Designing a nanobody against a HotDog domain

A glutamate projects from a helix beside a leucine and an isoleucine, placing a negative charge at the edge of a greasy patch. This surface belongs to the target, an acyl-CoA thioesterase-like N-terminal HotDog domain-containing protein from Pseudorhodoferax sp. Leaf274.

Target sequence: MVAGFAESAATLHLIEAIGGAKFPKCIDFSIDYLRSGRPEDTYASCEIVRLGARVALVQVRCWQGKGPDQPITVARGNFLLTEANP

Starting nanobody: QVQLQESGGGSVQAGGSLTLSCAASGYTSGIASMGWFRQAPGKENEGVAAIFIRSGKTTYADSVKGRFTISRDNAKDTVYLRMNSLKPEDTAIYYCASLHWRRRSRVFDAYWGQGTQVTVSS

The two are predicted to dock like this:
């Protein structure tokens, strides 16, 4: 669940940033669980770490009530950008 | 923060239609884009459609182009996914997600709902 959400957040961020005609495809995704989540809403903060012509690297922090500076999960993934379309 | 509530899921036969809704509430003024994602049992999460709030531009997965339409009601902070010509392979839990920009930051915050089930029988 959290891993799927983190990937979705990264995908949506990339589409917003580049305005692509297609959804970026996840090449790989690494996730580290820093602490146990509580039974409460979970959110994500995403940052594009590197934006190349064909591949982007995105970092995601999943967090709960204590904000993105105290994440419960951190993830990073490489995404294939199908077409560069500004 | 932002709360997202999906609705409109259900069961239909192949060839049928459904419209999903995602209502956003809370601090909605910073929403940059909204999208729909889906996950079928045993399969990876898949992006379906996205809409950019400022431009109104839309993006679709190849598997749904021509069949699904994402739209937004500006007055209600609600996005819709109209799904036509449904196929059994469209069966999944559909999740709404929103991307919220931060002023003067390269970091975006993302929110998602609880999901709504769509089942398409042959």
């Amino acid at each position: 669940m959290v891993a799927g959400f983190a990937e979705s957040a990264a995908t949506l961020h990339l589409i917003e940033a580049i305005g692509g005609a297609k959804f970026p495809k996840c090449i790989d995704f690494s996730i580290d669980y820093l602490r146990s989540g509580r039974p409460e809403d979970t959110y994500a903060s995403c940052e594009i770490v590197r934006l190349g012509a064909r591949v982007a690297l995105v970092q995601v922090r999943c967090w709960q009530g204590k904000g993105p500076d105290q994440p419960i999960t951190v993830a990073r993934g490489n995404f294939l950008l199908t077409e560069a379309n500004p | 923060q932002v709360q997202l509530q999906e609705s409109g899921g259900g069961s239909v036969q192949a060839g049928g239609s459904l419209t999903l809704s995602c209502a956003a509430s809370g601090y909605t003024s910073g929403i940059a884009s909204m999208g729909w994602f889906r996950q079928a049992p045993g399969k990876e999460n898949e992006g379906v459609a996205a809409i950019f709030i400022r431009s109104g531009k839309t993006t679709y997965a190849d598997s749904v182009k021509g069949r699904f339409t994402i739209s937004r009601d500006n007055a209600k902070d609600t996005v819709y996914l109209r799904m036509n010509s449904l196929k059994p392979e469209d069966t999944a839990i559909y999740y709404c997600a929103s991307l919220h920009w931060r002023r003067r930051s390269r970091v975006f915050d993302a929110y998602w709902g609880q999901g709504t089930q769509v089942t398409v029988s042959s």

At the start, the binder's CDR2 lies near target I15 and the G19–F23 loop, while CDR3 spans the helix and the Y43–E47 strand. All structures and binding outcomes here are computational estimates, and none has been measured.

Each variant is compared with the parent, the best design so far, and replaces it only where stated. Changed residues belong to the binder, and the residues they touch belong to the target. Numbering runs sequentially along each chain, without an antibody scheme.

Problem. In CDR1, S33 grazes L12 and E16. Is S33→I expected to improve, impair or maintain binding?

Solution. It is predicted to improve binding, and this variant becomes the parent. I33 rests against L12 and I15, probably covering hydrophobic surface that serine leaves exposed.

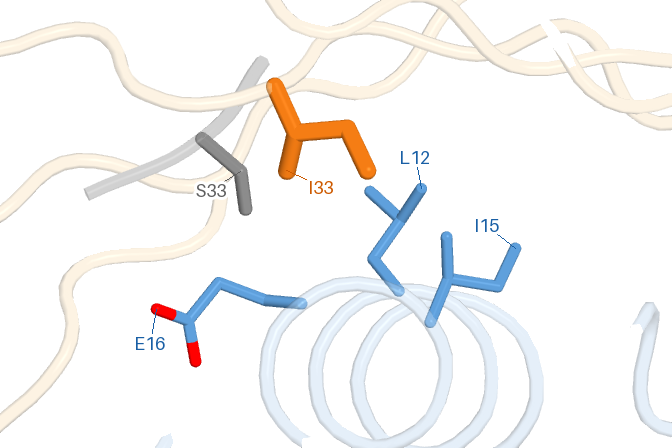
S33→I is shown with the old side chain gray, the new one orange and target L12, I15 and E16 blue. Here and below, any dashes link polar atoms that lie close in one sampled model; the text goes by what most predictions agree on, which may be fewer bonds.

Problem. F52 covers I15, E16, G19 and G20, D109 brushes A44, and Y111 meets Y43. How is binding affected by F52→L + D109→Y + Y111→M?

Solution. Positively, by prediction, and all three changes are kept. L52 retains G19 and G20, Y109 makes only light contact, and M111 stays on Y43. Binder T59 gains a hydrogen bond to the F23 backbone as K57 loses one to G19. No single change can be credited.

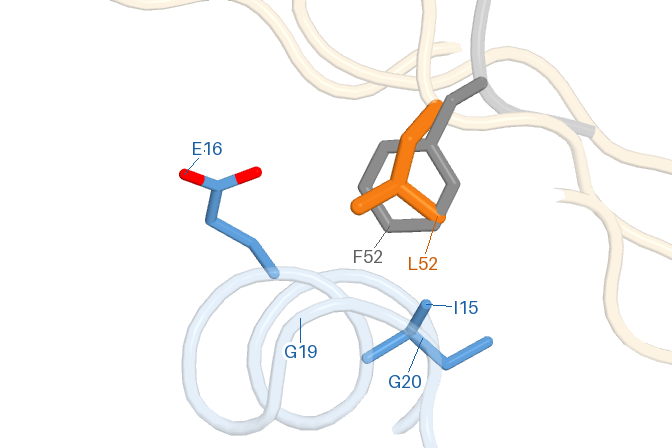
F52→L is shown beside target I15, E16, G19 and G20.

Problem. A50 skims L12, I15 and F23, F108 contacts H13 and E16, and M111 contacts Y43. Would you expect A50→L + F108→W + M111→E to destabilise the complex?

Solution. Yes, it is predicted to be severely destabilised. No reliable binding arrangement emerges. Two larger side chains may crowd the helix, though the added charge could also matter.

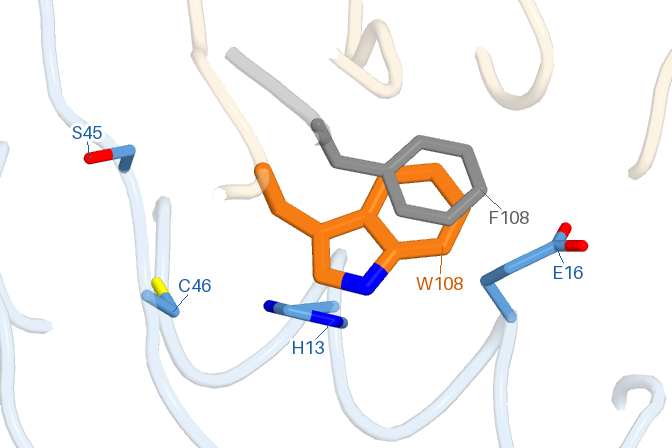
F108→W is laid onto the parent's pose near target H13, E16, S45 and C46.

Problem. T59 touches I15 and hydrogen-bonds to the F23 backbone, A97 grazes L12, and L99 and F108 share H13 and E16. Does T59→D + A97→G + L99→K + F108→S damage binding?

Solution. It does; predicted binding suffers. K99 forms a salt bridge with E16, but D59 lacks the backbone bond and S108 leaves the helix. These losses may outweigh the new charge pair.

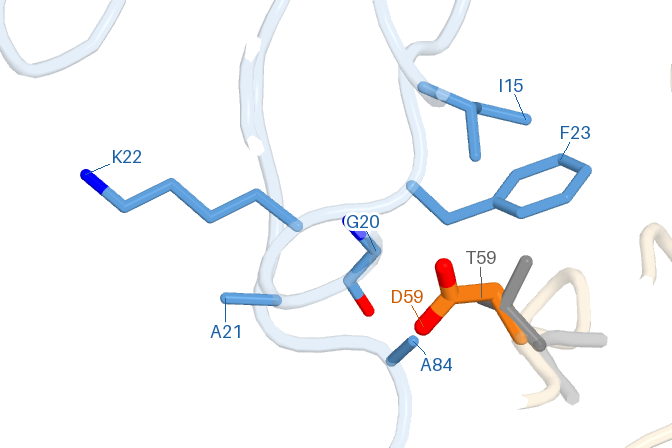
T59→D is shown with target I15, G20, F23 and A84.

Problem. In CDR3, A110 sits against A9 and pairs backbones with A44. Is A110→V expected to improve, impair or maintain binding?

Solution. It is predicted to maintain binding, and the parent stays. V110 also reaches L12 while keeping the backbone hydrogen bond, which suggests room for a small branched side chain.

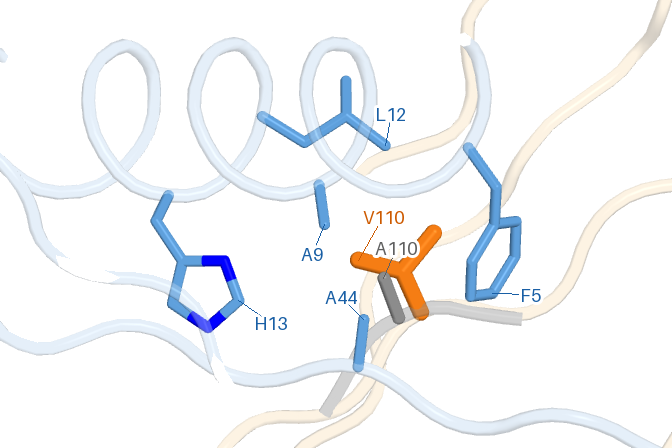
A110→V is shown with target A9, L12 and A44.

Problem. A50 skims the helix, K57 meets G20, Y109 brushes A44, S45 and W63, and M111 contacts Y43. How is binding affected by A50→K + K57→Y + Y109→S + M111→F?

Solution. Negatively, in the model. The binder docks differently, with K50 hydrogen-bonded to S8, Y57 on F23, S109 on Y43 and F111 on D41. Lysine may suit the greasy patch poorly, but its effect is not isolated.

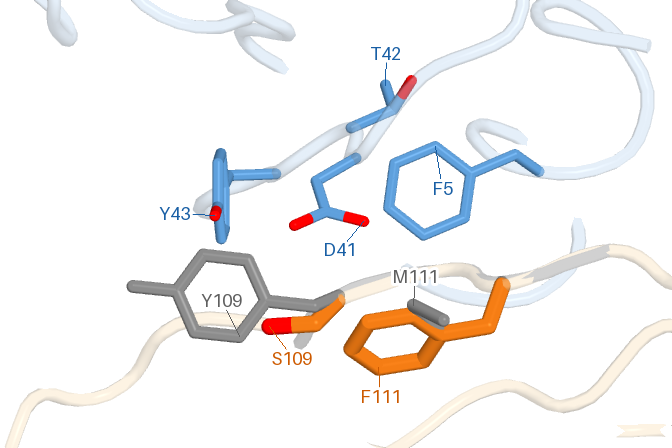
Y109→S + M111→F is shown near target F5, D41, T42 and Y43, with the parent laid onto the variant's pose.

Problem. A50 lies near I15, L99 covers L12, H13 and E16, and A110 meets A9 and A44. Would you expect A50→W + L99→K + A110→H to destabilise the complex?

Solution. Yes, the predicted loss is large, and the binder cannot be placed with confidence. Bulky rings replacing two alanines may simply not fit.

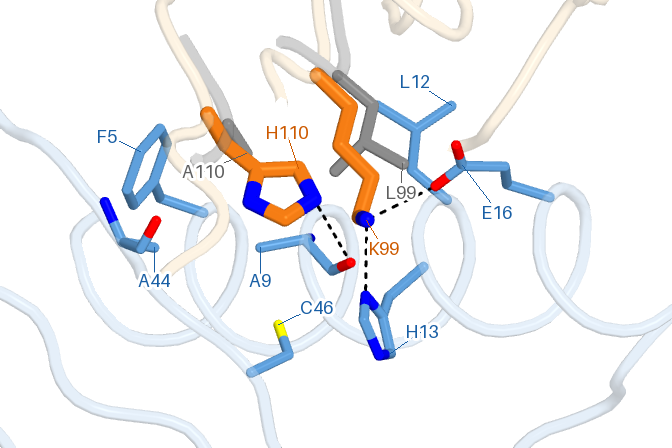
A110→H + L99→K is shown with target A9, L12, H13, E16 and A44.

Problem. In CDR2, S55 has no lasting contact with the target. Does S55→N damage binding?

Solution. It doesn't; predicted binding is stable, and the parent stays. N55 also finds no steady partner. Neighbouring binder R54 gains a salt bridge with E16, without evident benefit.

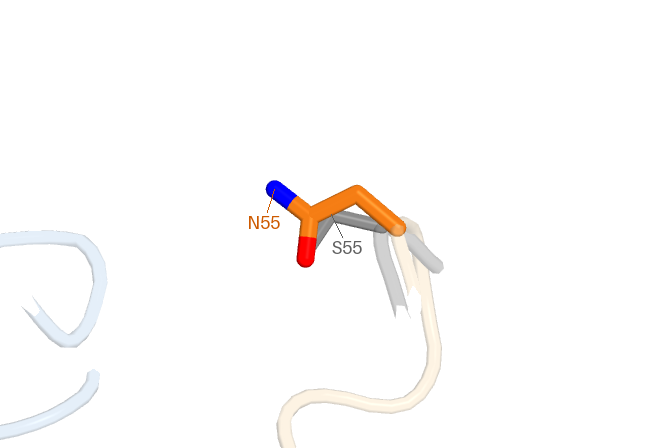
S55→N is shown with no target residue close enough to draw.

Problem. A97 grazes L12, while A110 meets A9 and A44. Is A97→W + A110→W expected to improve, impair or maintain binding?

Solution. It is predicted to impair binding greatly. The binder shifts, both tryptophans land on F5, and the backbone of W110 pairs with T42 instead of A44. The original arrangement probably cannot hold so much bulk.

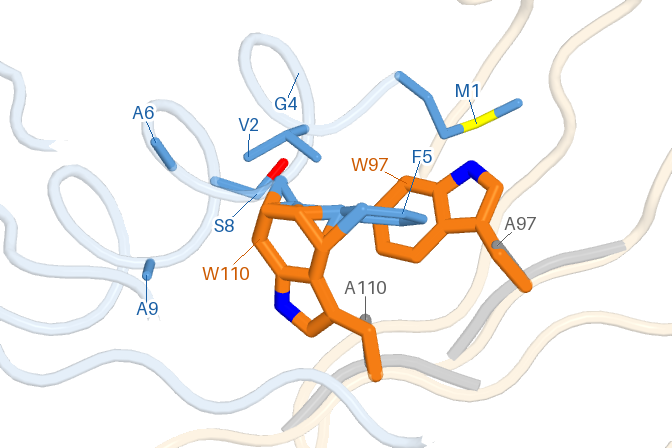
A110→W + A97→W is shown near target V2, F5 and A9, with the parent laid onto the variant's pose.

Problem. L99 nestles among L12, H13 and E16. How is binding affected by L99→F?

Solution. Negatively, by prediction. F99 keeps L12 and H13 but trades E16 for A9. Both side chains are hydrophobic, so shape probably matters here: branched leucine seems to fit better than a flat ring.

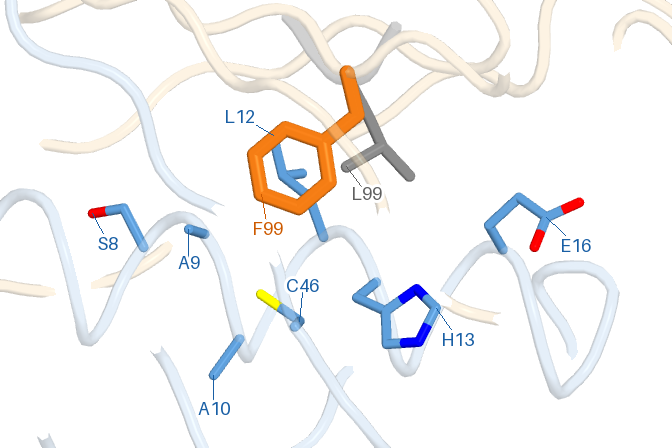
L99→F is shown with target A9, L12, H13 and E16.

Problem. I33 now touches L12, I15 and E16, while V107 has no regular partner. Would you expect I33→T + V107→L to destabilise the complex?

Solution. No, the modelled complex is stabilised, and both changes carry forward. T33 hydrogen-bonds to E16, L107 reaches S45, and binder A50 settles on I15. Threonine's hydroxyl and methyl may suit the boundary between charged and greasy surface, although either change could supply the gain.

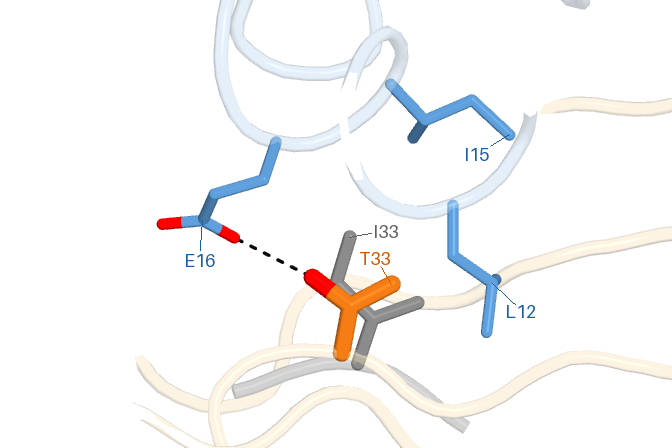
I33→T is shown with target L12, I15 and E16.

Problem. T58 brushes G20, T59 holds I15 and F23, and A97 grazes L12. Does T58→Y + T59→I + A97→T damage binding?

Solution. It does; modelled binding suffers. Y58 has no steady contact, T97 presses on L12, and I59 spreads over I15 and A21–F23. Isoleucine has no hydroxyl for the F23 backbone bond, which may cost more than the extra packing returns.

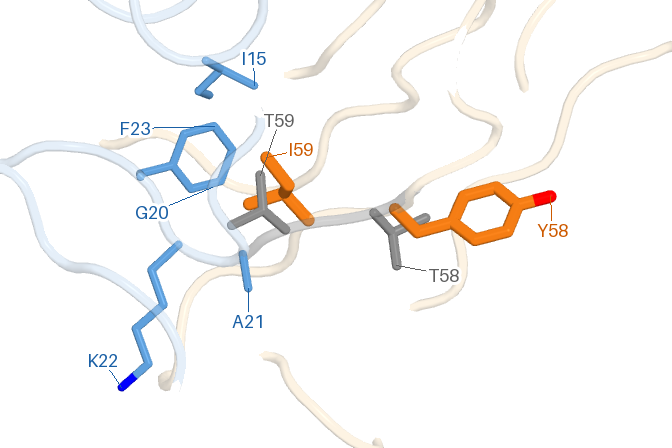
T59→I + T58→Y is shown with target I15 and G20–F23.

Problem. A32 and G35 lightly touch E16 and L12 respectively, L107 meets S45, and A110 meets A9 and A44. Is A32→K + G35→D + L107→M + A110→K expected to improve, impair or maintain binding?

Solution. It is predicted to impair binding severely, leaving no dependable pose. Charges at 35 and 110 would face nonpolar L12 and A9, and burying them there is plausibly costly.

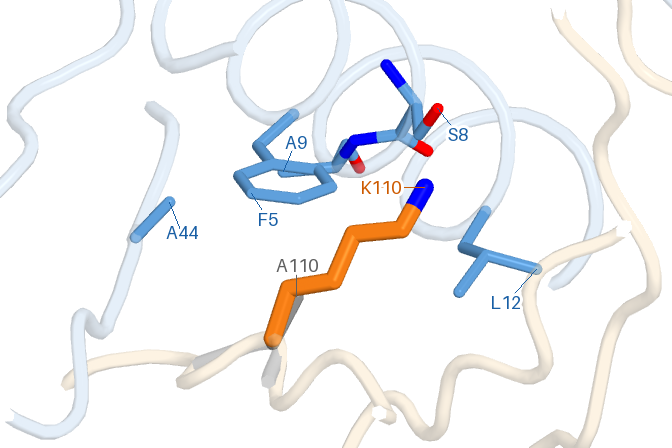
A110→K is laid onto the parent's pose near target A9, L12 and A44.

Problem. L99 covers L12, H13 and E16, and L107 rests on S45. How is binding affected by L99→K + L107→F?

Solution. Negatively, as computed. K99 forms a salt bridge with E16 and F107 adds W63, but binder T33 and F108 both lose E16. Lysine may be displacing the glutamate's existing partners.

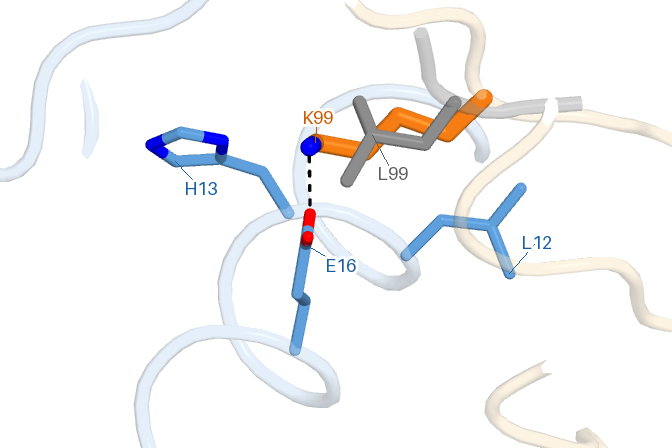
L99→K is shown with target L12, H13 and E16.

Problem. T33 hydrogen-bonds to E16, L107 touches S45, and F108 contacts H13 and E16. Would you expect T33→K + L107→F + F108→V to destabilise the complex?

Solution. Yes, it is predicted to be far less stable. K33 forms a salt bridge with E16, F107 stays on S45, and V108 keeps H13 and pairs backbones with C46. Although binder A50, L52 and K57 lose some packing, the contacts do not readily explain so large a drop.

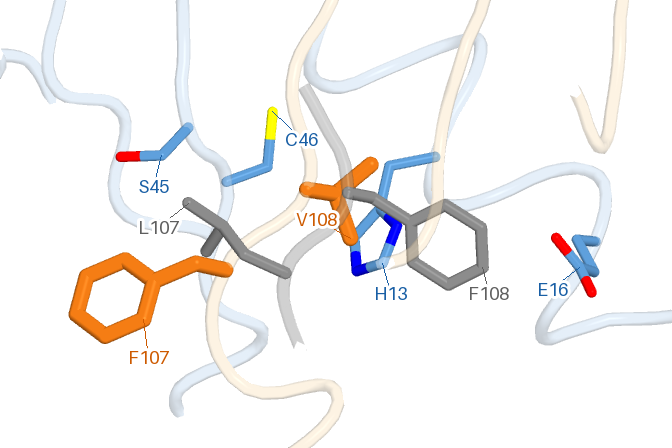
F108→V + L107→F is shown with target H13, E16, S45 and C46.

Problem. T59 touches I15 and bonds to the F23 backbone, while Y109 now leans on Y43. Does T59→K + Y109→H damage binding?

Solution. It does; predicted binding suffers badly. K59 leaves I15 and bonds to the G19 and G20 backbones instead, while H109 moves to W63. Lysine may be too long for threonine's role, though both changes could contribute.

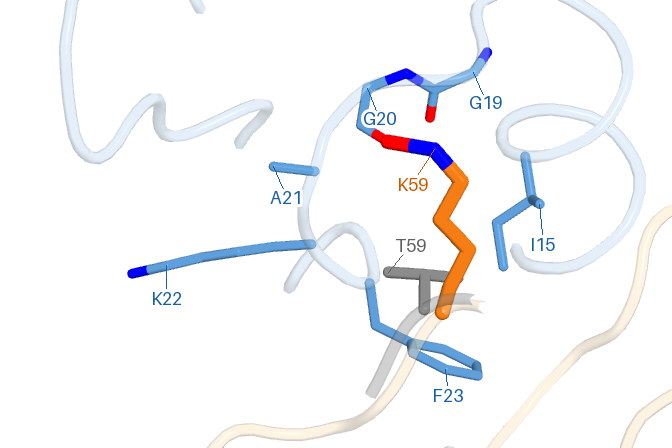
T59→K is shown with target I15, G19, G20 and F23.

Problem. L52 touches G19, S55 has no steady partner, Y109 meets Y43, and A110 meets A9 and A44. Is L52→V + S55→N + Y109→I + A110→V expected to improve, impair or maintain binding?

Solution. It is predicted to improve binding, giving a new parent. V52 contacts I15, N55 hydrogen-bonds to the G19 backbone, I109 spans Y43 and W63, and V110 keeps alanine's contacts. Binder R54 also engages E16. Since the changes at 55 and 110 are neutral alone, the gain probably comes from 52, 109 or the combination.

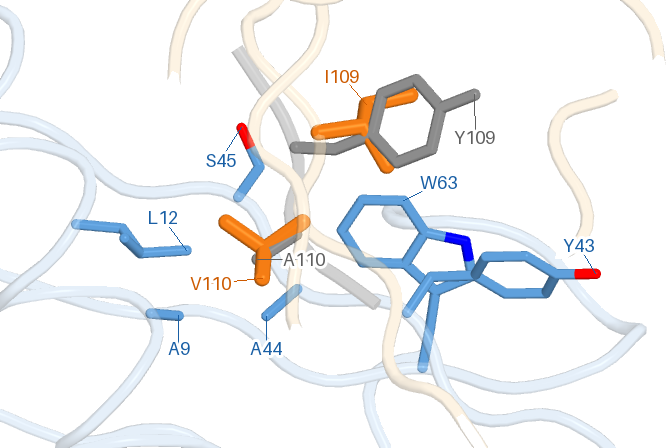
A110→V + Y109→I is shown with target A9, Y43, A44 and W63.

Problem. In CDR3, R102 makes no persistent target contact. How is binding affected by R102→D?

Solution. It isn't, really, in the prediction, and the parent stays. D102 is equally unengaged, which probably explains why reversing the charge matters so little.

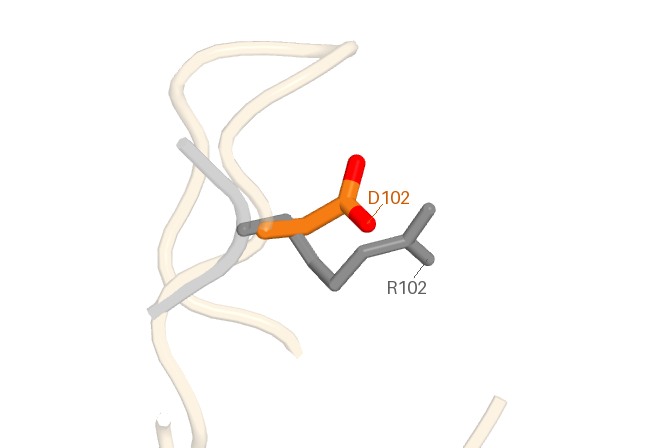
R102→D is shown with no target residue in drawing range.

The best design is the start with S33→T + F52→V + S55→N + V107→L + D109→I + A110→V + Y111→M. It is predicted to bind far better than the starting nanobody, through a confidently modelled interface.

Final sequence: QVQLQESGGGSVQAGGSLTLSCAASGYTSGIATMGWFRQAPGKENEGVAAIVIRNGKTTYADSVKGRFTISRDNAKDTVYLRMNSLKPEDTAIYYCASLHWRRRSRLFIVMWGQGTQVTVSS

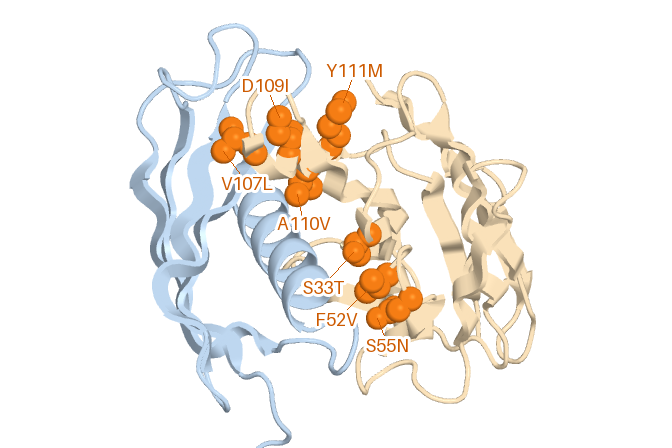
The final complex shows the target in pale blue and the binder in pale orange, with side chains that differ from the start as orange spheres.

Against the target's helix, the predictions favour compact side chains: threonine at binder position 33 for L12 and E16, alanine at 50 and valine at 52 for I15, and leucine at 99 among L12, H13 and E16. Binder F108 covers H13, R54 pairs with E16, and N55 and T59 hydrogen-bond to the following loop's backbone.

Along the target's strand, they favour hydrophobic residues at binder positions 109 and 111 around Y43, and alanine or valine at 110, whose backbone pairs with A44. The binder's framework aromatics F37, Y95 and W112, never varied, cover the target's N-terminal region.

The predictions disfavour phenylalanine at 99. With less certainty, because the changes come in groups, they also disfavour bulk or charge at 50 and 110, lysine at 33 or 99 despite its salt bridge, and replacing binder T59, A97 or F108.